# A nanobody against an aspartate/glutamate racemase

The starting design was a nanobody set against the helices and strands of an aspartate/glutamate racemase from Actinomycetes, possibly a single domain of it. All structures and binding effects described here were a model's predictions, not measurements.

Target: MRTIGLLHGMSSVAMVDYYRRINDRVNELRGGHERAELVLSCVNFGVIERCVRAEAWDEAGQYLAGKARGLQRAGADFIACGSNTMHRVAPVIEAAITVPFLHIADVVATTATDIASG

Starting nanobody: EVQLVESGGGLVQAGGSLRLSCAASGFTFPIVKTYWYRQAPGKEREWVAAINSGGSTSYADSVKGRFTISRDNSKNTVYLQMNSLKPEDTAVYYCNVFTLGPGFDSDRYWGQGTQVTVSS

Predicted starting complex, target first:
Amino acid sequence: MRTIGLLHGMSSVAMVDYYRRINDRVNELRGGHERAELVLSCVNFGVIERCVRAEAWDEAGQYLAGKARGLQRAGADFIACGSNTMHRVAPVIEAAITVPFLHIADVVATTATDIASG
Amino acid sequence: EVQLVESGGGLVQAGGSLRLSCAASGFTFPIVKTYWYRQAPGKEREWVAAINSGGSTSYADSVKGRFTISRDNSKNTVYLQMNSLKPEDTAVYYCNVFTLGPGFDSDRYWGQGTQVTVSS
Repeated sequence: MRTIGLLHGMSSVAMVDYYRRINDRVNELRGGHERAELVLSCVNFGVIERCVRAEAWDEAGQYLAGKARGLQRAGADFIACGSNTMHRVAPVIEAAITVPFLHIADVVATTATDIASG
Repeated sequence: EVQLVESGGGLVQAGGSLRLSCAASGFTFPIVKTYWYRQAPGKEREWVAAINSGGSTSYADSVKGRFTISRDNSKNTVYLQMNSLKPEDTAVYYCNVFTLGPGFDSDRYWGQGTQVTVSS
């Protein structure tokens, strides 16, 4: 089982739903008491909002790249981001890590049914 | 079995062009994202470009406008078109493929690399 790094700062309801769906799906496929291996960085979205309002995209990108680097150091084998706002700085994040980075658009382009076919 | 075959590297003069290929076969799960990385002598491996399964692309600042990543689904091959090459583009270029199966069953595959050398 690979370790999933979640770079997250969305609403707590959406975060809890995503966490539950990941674990339910893993348990459905593996049985028993199997659960996902997860590392989560709950980003202070106030920092991101301030940067975005000031159009300081370089600063927002470096902040998030630092969080992504931390997830990699903690053992994440790939990093997923659930916020569409972060797509603007995705190249800065990609440049800071050596594991795959999946923006939510990457996951949506590969539907769950397409992922399951194989 | 999974196979990644990189090709298209070589020696080219500054200002010239090369097209790299990454041919993929034997994958059980869908390819979600394909990357090009490069590593110059004495430097850390760095990200160059990526393309997802929907065709969306992204580029490192150092190559934006000069390099183009694309995919031919009929050949299961991803390309890196490199134009306006500079000596600082000299590196071994690596293809990296990321697959994601049911329940986030993920795998990562590296090619063996292809050498690109740009002379002035």

Numbering runs sequentially along each chain, without an antibody scheme. In CDR1, Lys33 formed salt bridges with target Glu94 and Asp106, and both it and Tyr35 hydrogen-bonded to the backbone of target Phe101. Framework Trp47 lay on the helix bearing target Pro91 and Ala95. In CDR3, Phe98 covered target Phe78, Pro100 and Leu102, while Phe104 met target Ile4 and Ile22. Each round modified the best design so far, called the reference.

## The CDR3 base and the rim of the site

Round 1 changed Asp107 to Tyr and Arg108 to Gln, which, per the model, probably raised affinity greatly. Position 107 gave up a salt bridge with target Arg2 and found no steady partner. Gln108 still lay on target Pro100 but lacked the arginine's hydrogen bond to the target's Thr98 backbone. Elsewhere, binder Val32 reached target Leu102, and Tyr35 gained a hydrogen bond to target Glu94. The losses at the substituted positions did not explain the gain, though better seating of CDR1 may have contributed. This variant became the reference.

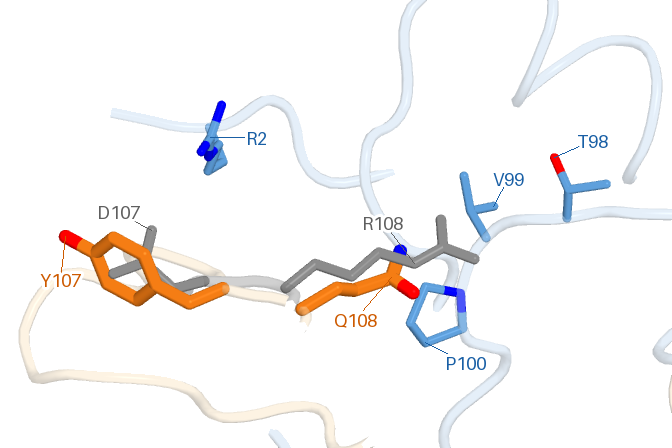
Arg108 to Gln and Asp107 to Tyr near target Arg2, Thr98 and Pro100, with old side chains gray, new ones orange and target residues blue. Dashes in these pictures mark polar contacts in a single prediction; the text counts only contacts that most of the models share.

In the round 2 variant, with Pro30 to Gly, Ser58 to Phe and Pro102 to Arg, predicted binding was far weaker than in the reference. Both prolines had rested on target Ile115, and Ser58 had grazed target Glu94. The model could not place the variant reliably. Removing the prolines may have loosened the loops, but no single cause could be identified.

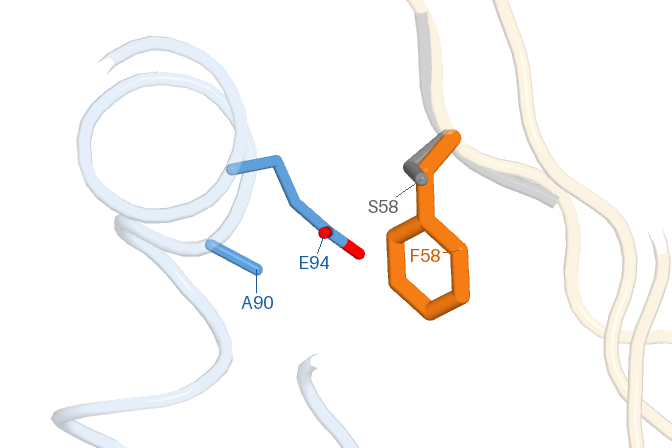
Ser58 to Phe, laid onto the reference pose, near target Ala90 and Glu94.

The round 3 binder, carrying Phe29 to Tyr and Ser58 to Asn, roughly matched the reference in predicted binding. Position 29 lost a faint touch on target Ile115, while Asn58 settled against target Pro91. These peripheral changes apparently mattered little or offset each other, and neither was kept.

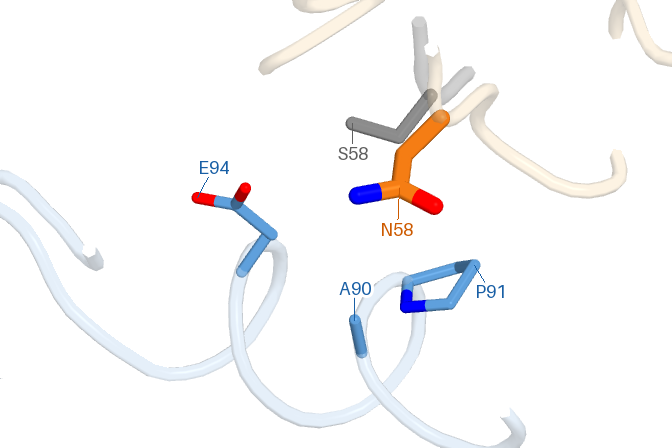
Ser58 to Asn near target Ala90, Pro91 and Glu94.

## The CDR3 loop and the target's strands

Under Gly103 to Tyr and Asp105 to Lys in round 4, computed affinity fell sharply. Where glycine had only brushed the target, tyrosine packed against its Leu29 and Arg30 and hydrogen-bonded to the Leu29 backbone. Binder Ser106 also gained a hydrogen bond to target Arg2. Lys105, however, lost the aspartate's salt bridge with target Arg30 and barely reached Arg2. A positive charge near these arginines plausibly outweighed the new contacts.

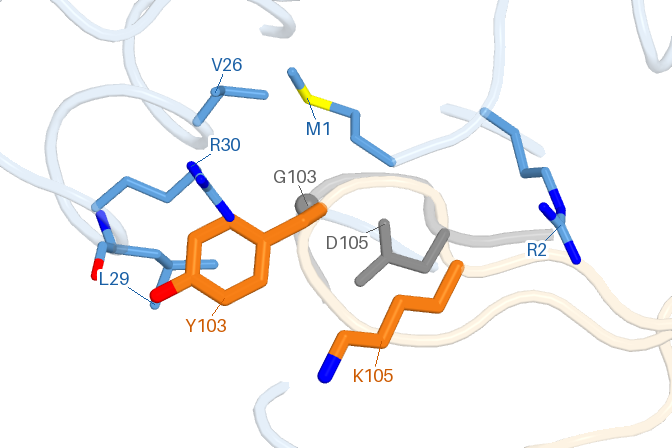
Gly103 to Tyr and Asp105 to Lys near target Arg2, Leu29 and Arg30.

Round 5 changed Tyr35 to Leu and Phe104 to Glu, which the model suggested would greatly lower affinity. No dependable pose emerged. Leucine could not reproduce the tyrosine's hydrogen bonds to target Glu94 and Phe101. Glutamate brought charge to the position where phenylalanine had nestled among target Ile4, Ile22, Val26, Val107 and Thr111. Either change could have been enough.

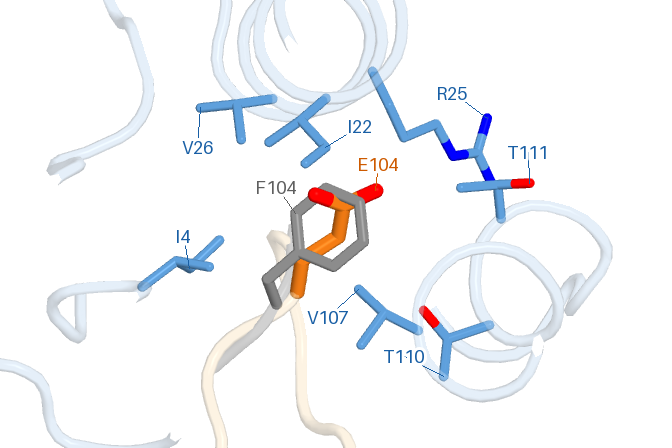
Phe104 to Glu, laid onto the reference pose, among target Ile4, Ile22, Val26 and Val107.

With Ser58 to Asn and Ser106 to Gly in round 6, modelled binding was stronger than in the reference. Asn58 again met target Pro91. Gly106 shed the serine's packing against target Arg2 and Phe78 but preserved the backbone hydrogen bond to Arg2, against which binder Tyr107 now packed. Because Asn58 had brought no gain in round 3, glycine was the likelier contributor, perhaps by easing the loop's fit. Both substitutions were carried forward.

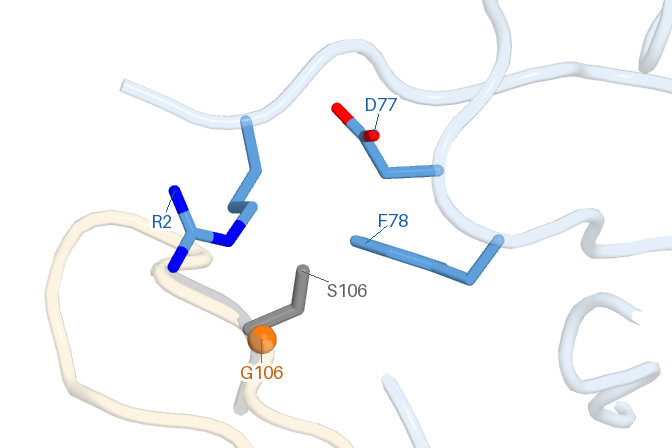
Ser106 to Gly near target Arg2, Asp77 and Phe78.

The round 7 binder, bearing Lys33 to Tyr and Leu100 to Gln, was predicted to fall far short of the reference. Its position on the target was uncertain. Tyrosine could not replace the lysine's salt bridge with target Glu94, and polar glutamine seemed ill suited to the leucine's place against target Phe78, Val107 and Thr110.

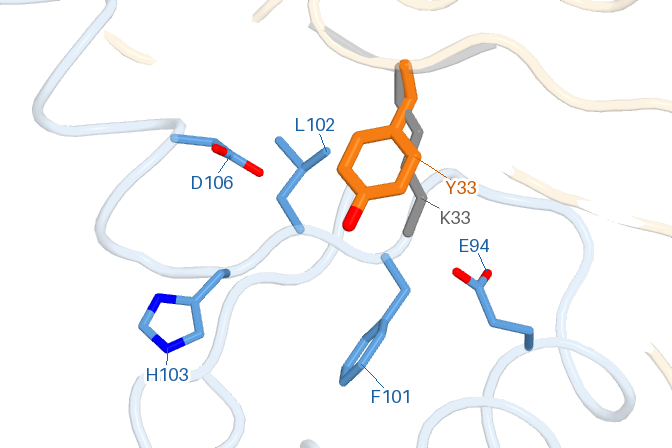
Lys33 to Tyr, laid onto the reference pose, near target Glu94, Phe101 and Leu102.

## The flanks of the site and the CDR3 turn

Under Asn58 to Met and Gln108 to Phe in round 8, expected affinity dropped steeply. Met58 touched target Ala90 instead of Pro91. Phe108 retained the contact with target Pro100 and added one with Arg2, while binder Tyr107 lost its hold on that arginine. The new ring may have displaced its neighbor, although these modest shifts hardly explained so large a decline.

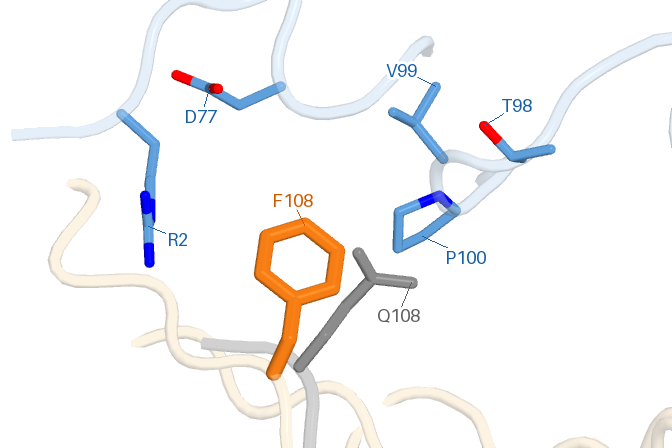
Gln108 to Phe near target Arg2, Thr98 and Pro100.

Round 9 changed Pro102 to Leu and Gly106 to Thr, and by the model's estimate affinity suffered badly. Leucine, like proline, only skimmed target Arg25 and Leu29. Threonine lost the backbone hydrogen bond to target Arg2. Although binder Ser53 and Phe104 gained contacts, Phe98 came away from target Phe78 and Leu102, and Lys33 from Leu102. An altered loop shape may thus have disturbed the central packing.

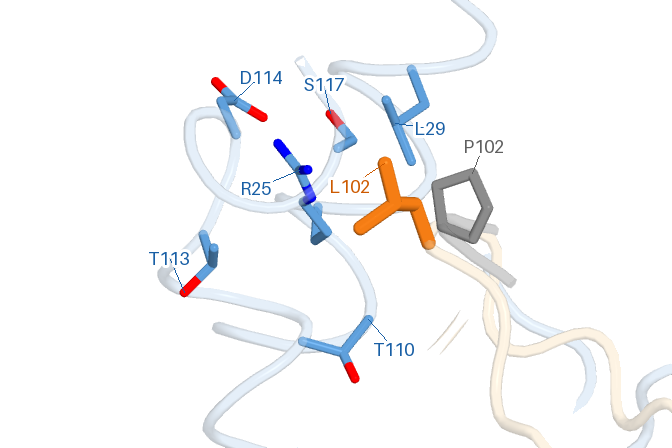
Pro102 to Leu near target Arg25, Leu29, Thr110 and Thr113.

In the round 10 variant, with Phe104 to Met and Tyr107 to Ser, computed binding was much weaker. Methionine kept target Ile4 and Val107 but lost Ile22, Arg25 and Val26, while serine no longer packed on target Arg2. The pose shifted, and binder Tyr35 lost its packing on target Glu94. Hydrophobic character alone seemed insufficient at position 104, though the serine may have shared responsibility.

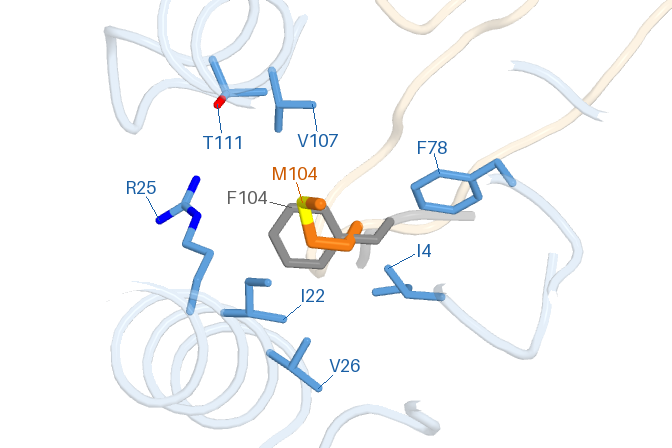
Phe104 to Met among target Ile4, Ile22, Arg25, Val26 and Val107.

The round 11 binder, carrying Gly101 to Tyr and Asp105 to Asn, greatly underperformed the reference in the prediction. It had no convincing bound arrangement. Gly101 had lain just within reach of target Thr110, perhaps leaving no room for a ring, and asparagine removed the charge that paired with target Arg30.

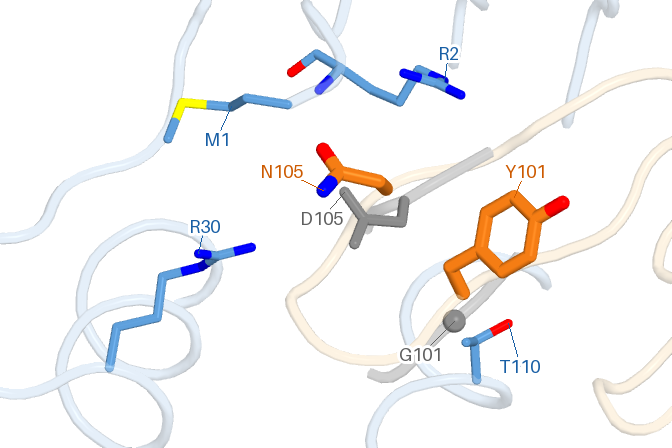
Gly101 to Tyr and Asp105 to Asn, laid onto the reference pose, near target Arg2, Arg30 and Thr110.

Under Gly101 to Ile and Asp105 to Tyr in round 12, predicted affinity also plunged. Again the model found no trustworthy pose. Both rounds replaced a flexible glycine and removed the salt bridge to target Arg30, so the two effects could not be separated.

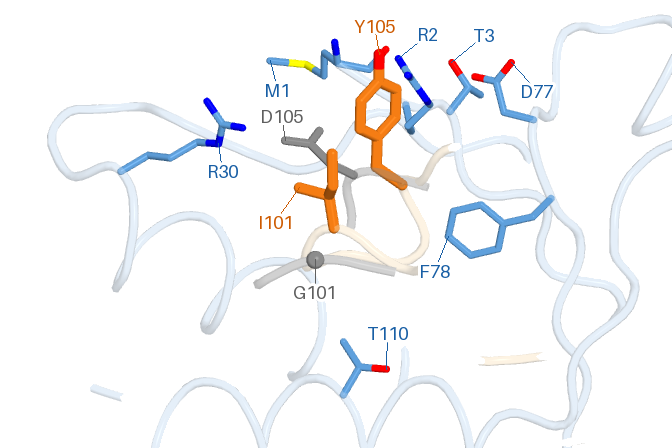
Asp105 to Tyr and Gly101 to Ile, laid onto the reference pose, near target Arg2, Arg30, Phe78 and Thr110.

## CDR1 and its neighboring loops

Round 13 changed Tyr35 to Ala and Gly103 to Lys, which, according to the model, probably cost a great deal of affinity. The binding mode was left unresolved. Alanine lacked both the ring that had covered target Pro100 and the hydroxyl for hydrogen bonding near Glu94 and Phe101. Lysine may also have been unwelcome near target Leu29 and the positively charged Arg30.

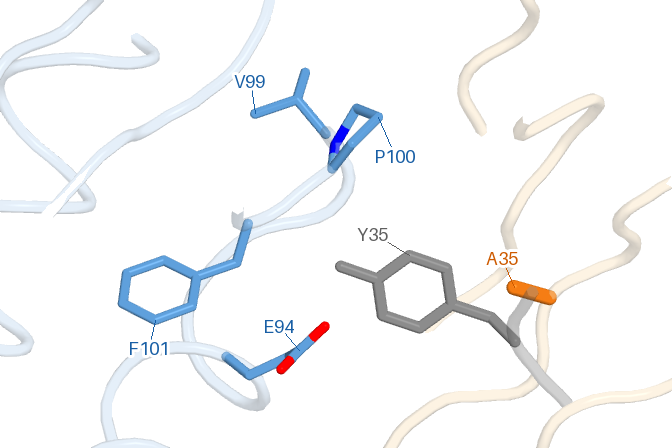
Tyr35 to Ala near target Glu94, Pro100 and Phe101.

In the round 14 variant, with Lys33 to Trp and Pro102 to Lys, modelled binding was far weaker, and the pose was unreliable. As in round 7, an aromatic ring replaced the charged partner of target Glu94. Lys102 also removed a backbone constraint and added positive charge near target Arg25, another possible penalty.

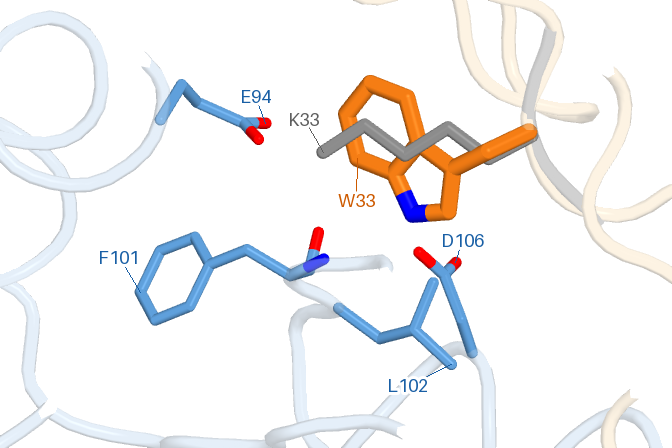
Lys33 to Trp, laid onto the reference pose, near target Glu94, Phe101, Leu102 and Asp106.

The round 15 binder, carrying Pro30 to Ser, Val32 to Lys and Gly103 to Leu, was predicted to outperform the reference. Ser30 lightly touched target Asp114 through Ala116, where proline had no steady contact. Lys32 preserved the valine's packing on target Leu102 and added a hydrogen bond to Thr110. Leu103 packed on target Leu29 and Arg30, which suggested that the poor results with tyrosine and lysine had not come from mere bulk. Binder Lys33 lost its contact with target Leu102, and Leu100 with target Thr110. All three substitutions were kept, with no way to apportion credit.

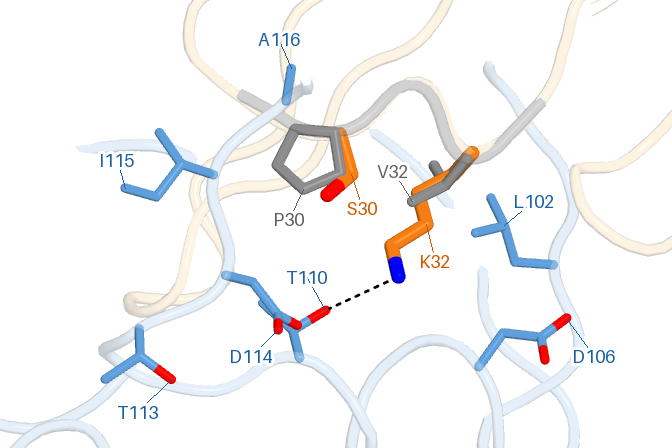
Val32 to Lys and Pro30 to Ser near target Leu102, Thr110, Asp114 and Ile115.

Under Gly54 to Asp and Thr57 to Ala in round 16, expected affinity held about steady. Neither CDR2 position had a lasting target contact before or after, which probably explained the indifference. The reference stayed unchanged.

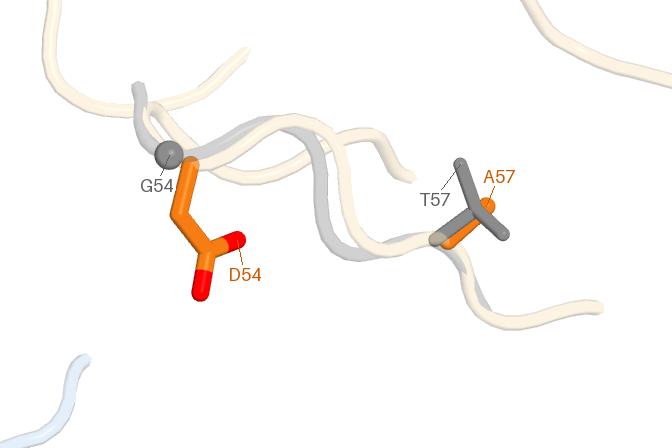
Gly54 to Asp and Thr57 to Ala, with no target residue near enough to be drawn.

## The assembled interface

The best design came from round 15, with a confidently modelled interface and predicted binding far stronger than the starting nanobody's. It combined Ser30, Lys32, Asn58, Leu103, Gly106, Tyr107 and Gln108.

Final nanobody: EVQLVESGGGLVQAGGSLRLSCAASGFTFSIKKTYWYRQAPGKEREWVAAINSGGSTNYADSVKGRFTISRDNSKNTVYLQMNSLKPEDTAVYYCNVFTLGPLFDGYQYWGQGTQVTVSS

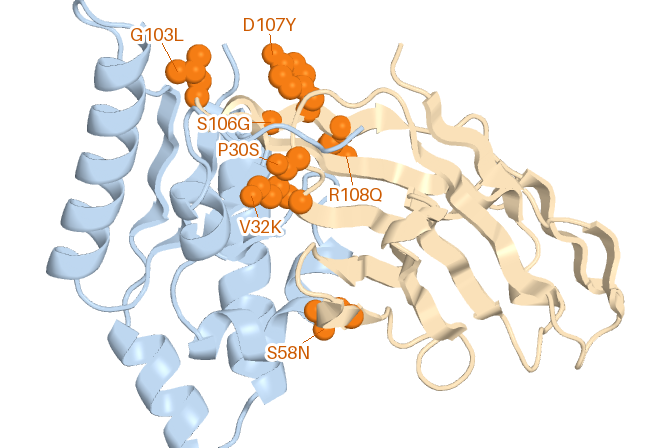
The final complex, with the target pale blue, the binder pale orange and side chains that differ from the start as orange spheres.

The predictions favored a polar anchor beside a broad hydrophobic surface. Binder Lys33 and Tyr35 supplied the charge and hydroxyl for target Glu94 and the Phe101 backbone. Trp47 covered the helix at target Pro91, Phe98 and Leu100 gave nonpolar cover to target Phe78, and the ring of Phe104 fitted among target Ile4, Ile22, Val26 and Val107. Around this core, the favored design offered a leucine to target Leu29, a long polar side chain to Thr110, and a glycine backbone and tyrosine ring to Arg2.

The predictions disfavored aromatics at binder position 33, loss of the rings at 35 or 104, a polar residue at 100 and a branched one at 106. Variants replacing Gly101, Pro102 or Asp105 also fared badly, although the Asp105 salt bridge was not among the final design's contacts. Because substitutions always came in combination, these preferences remained inferences.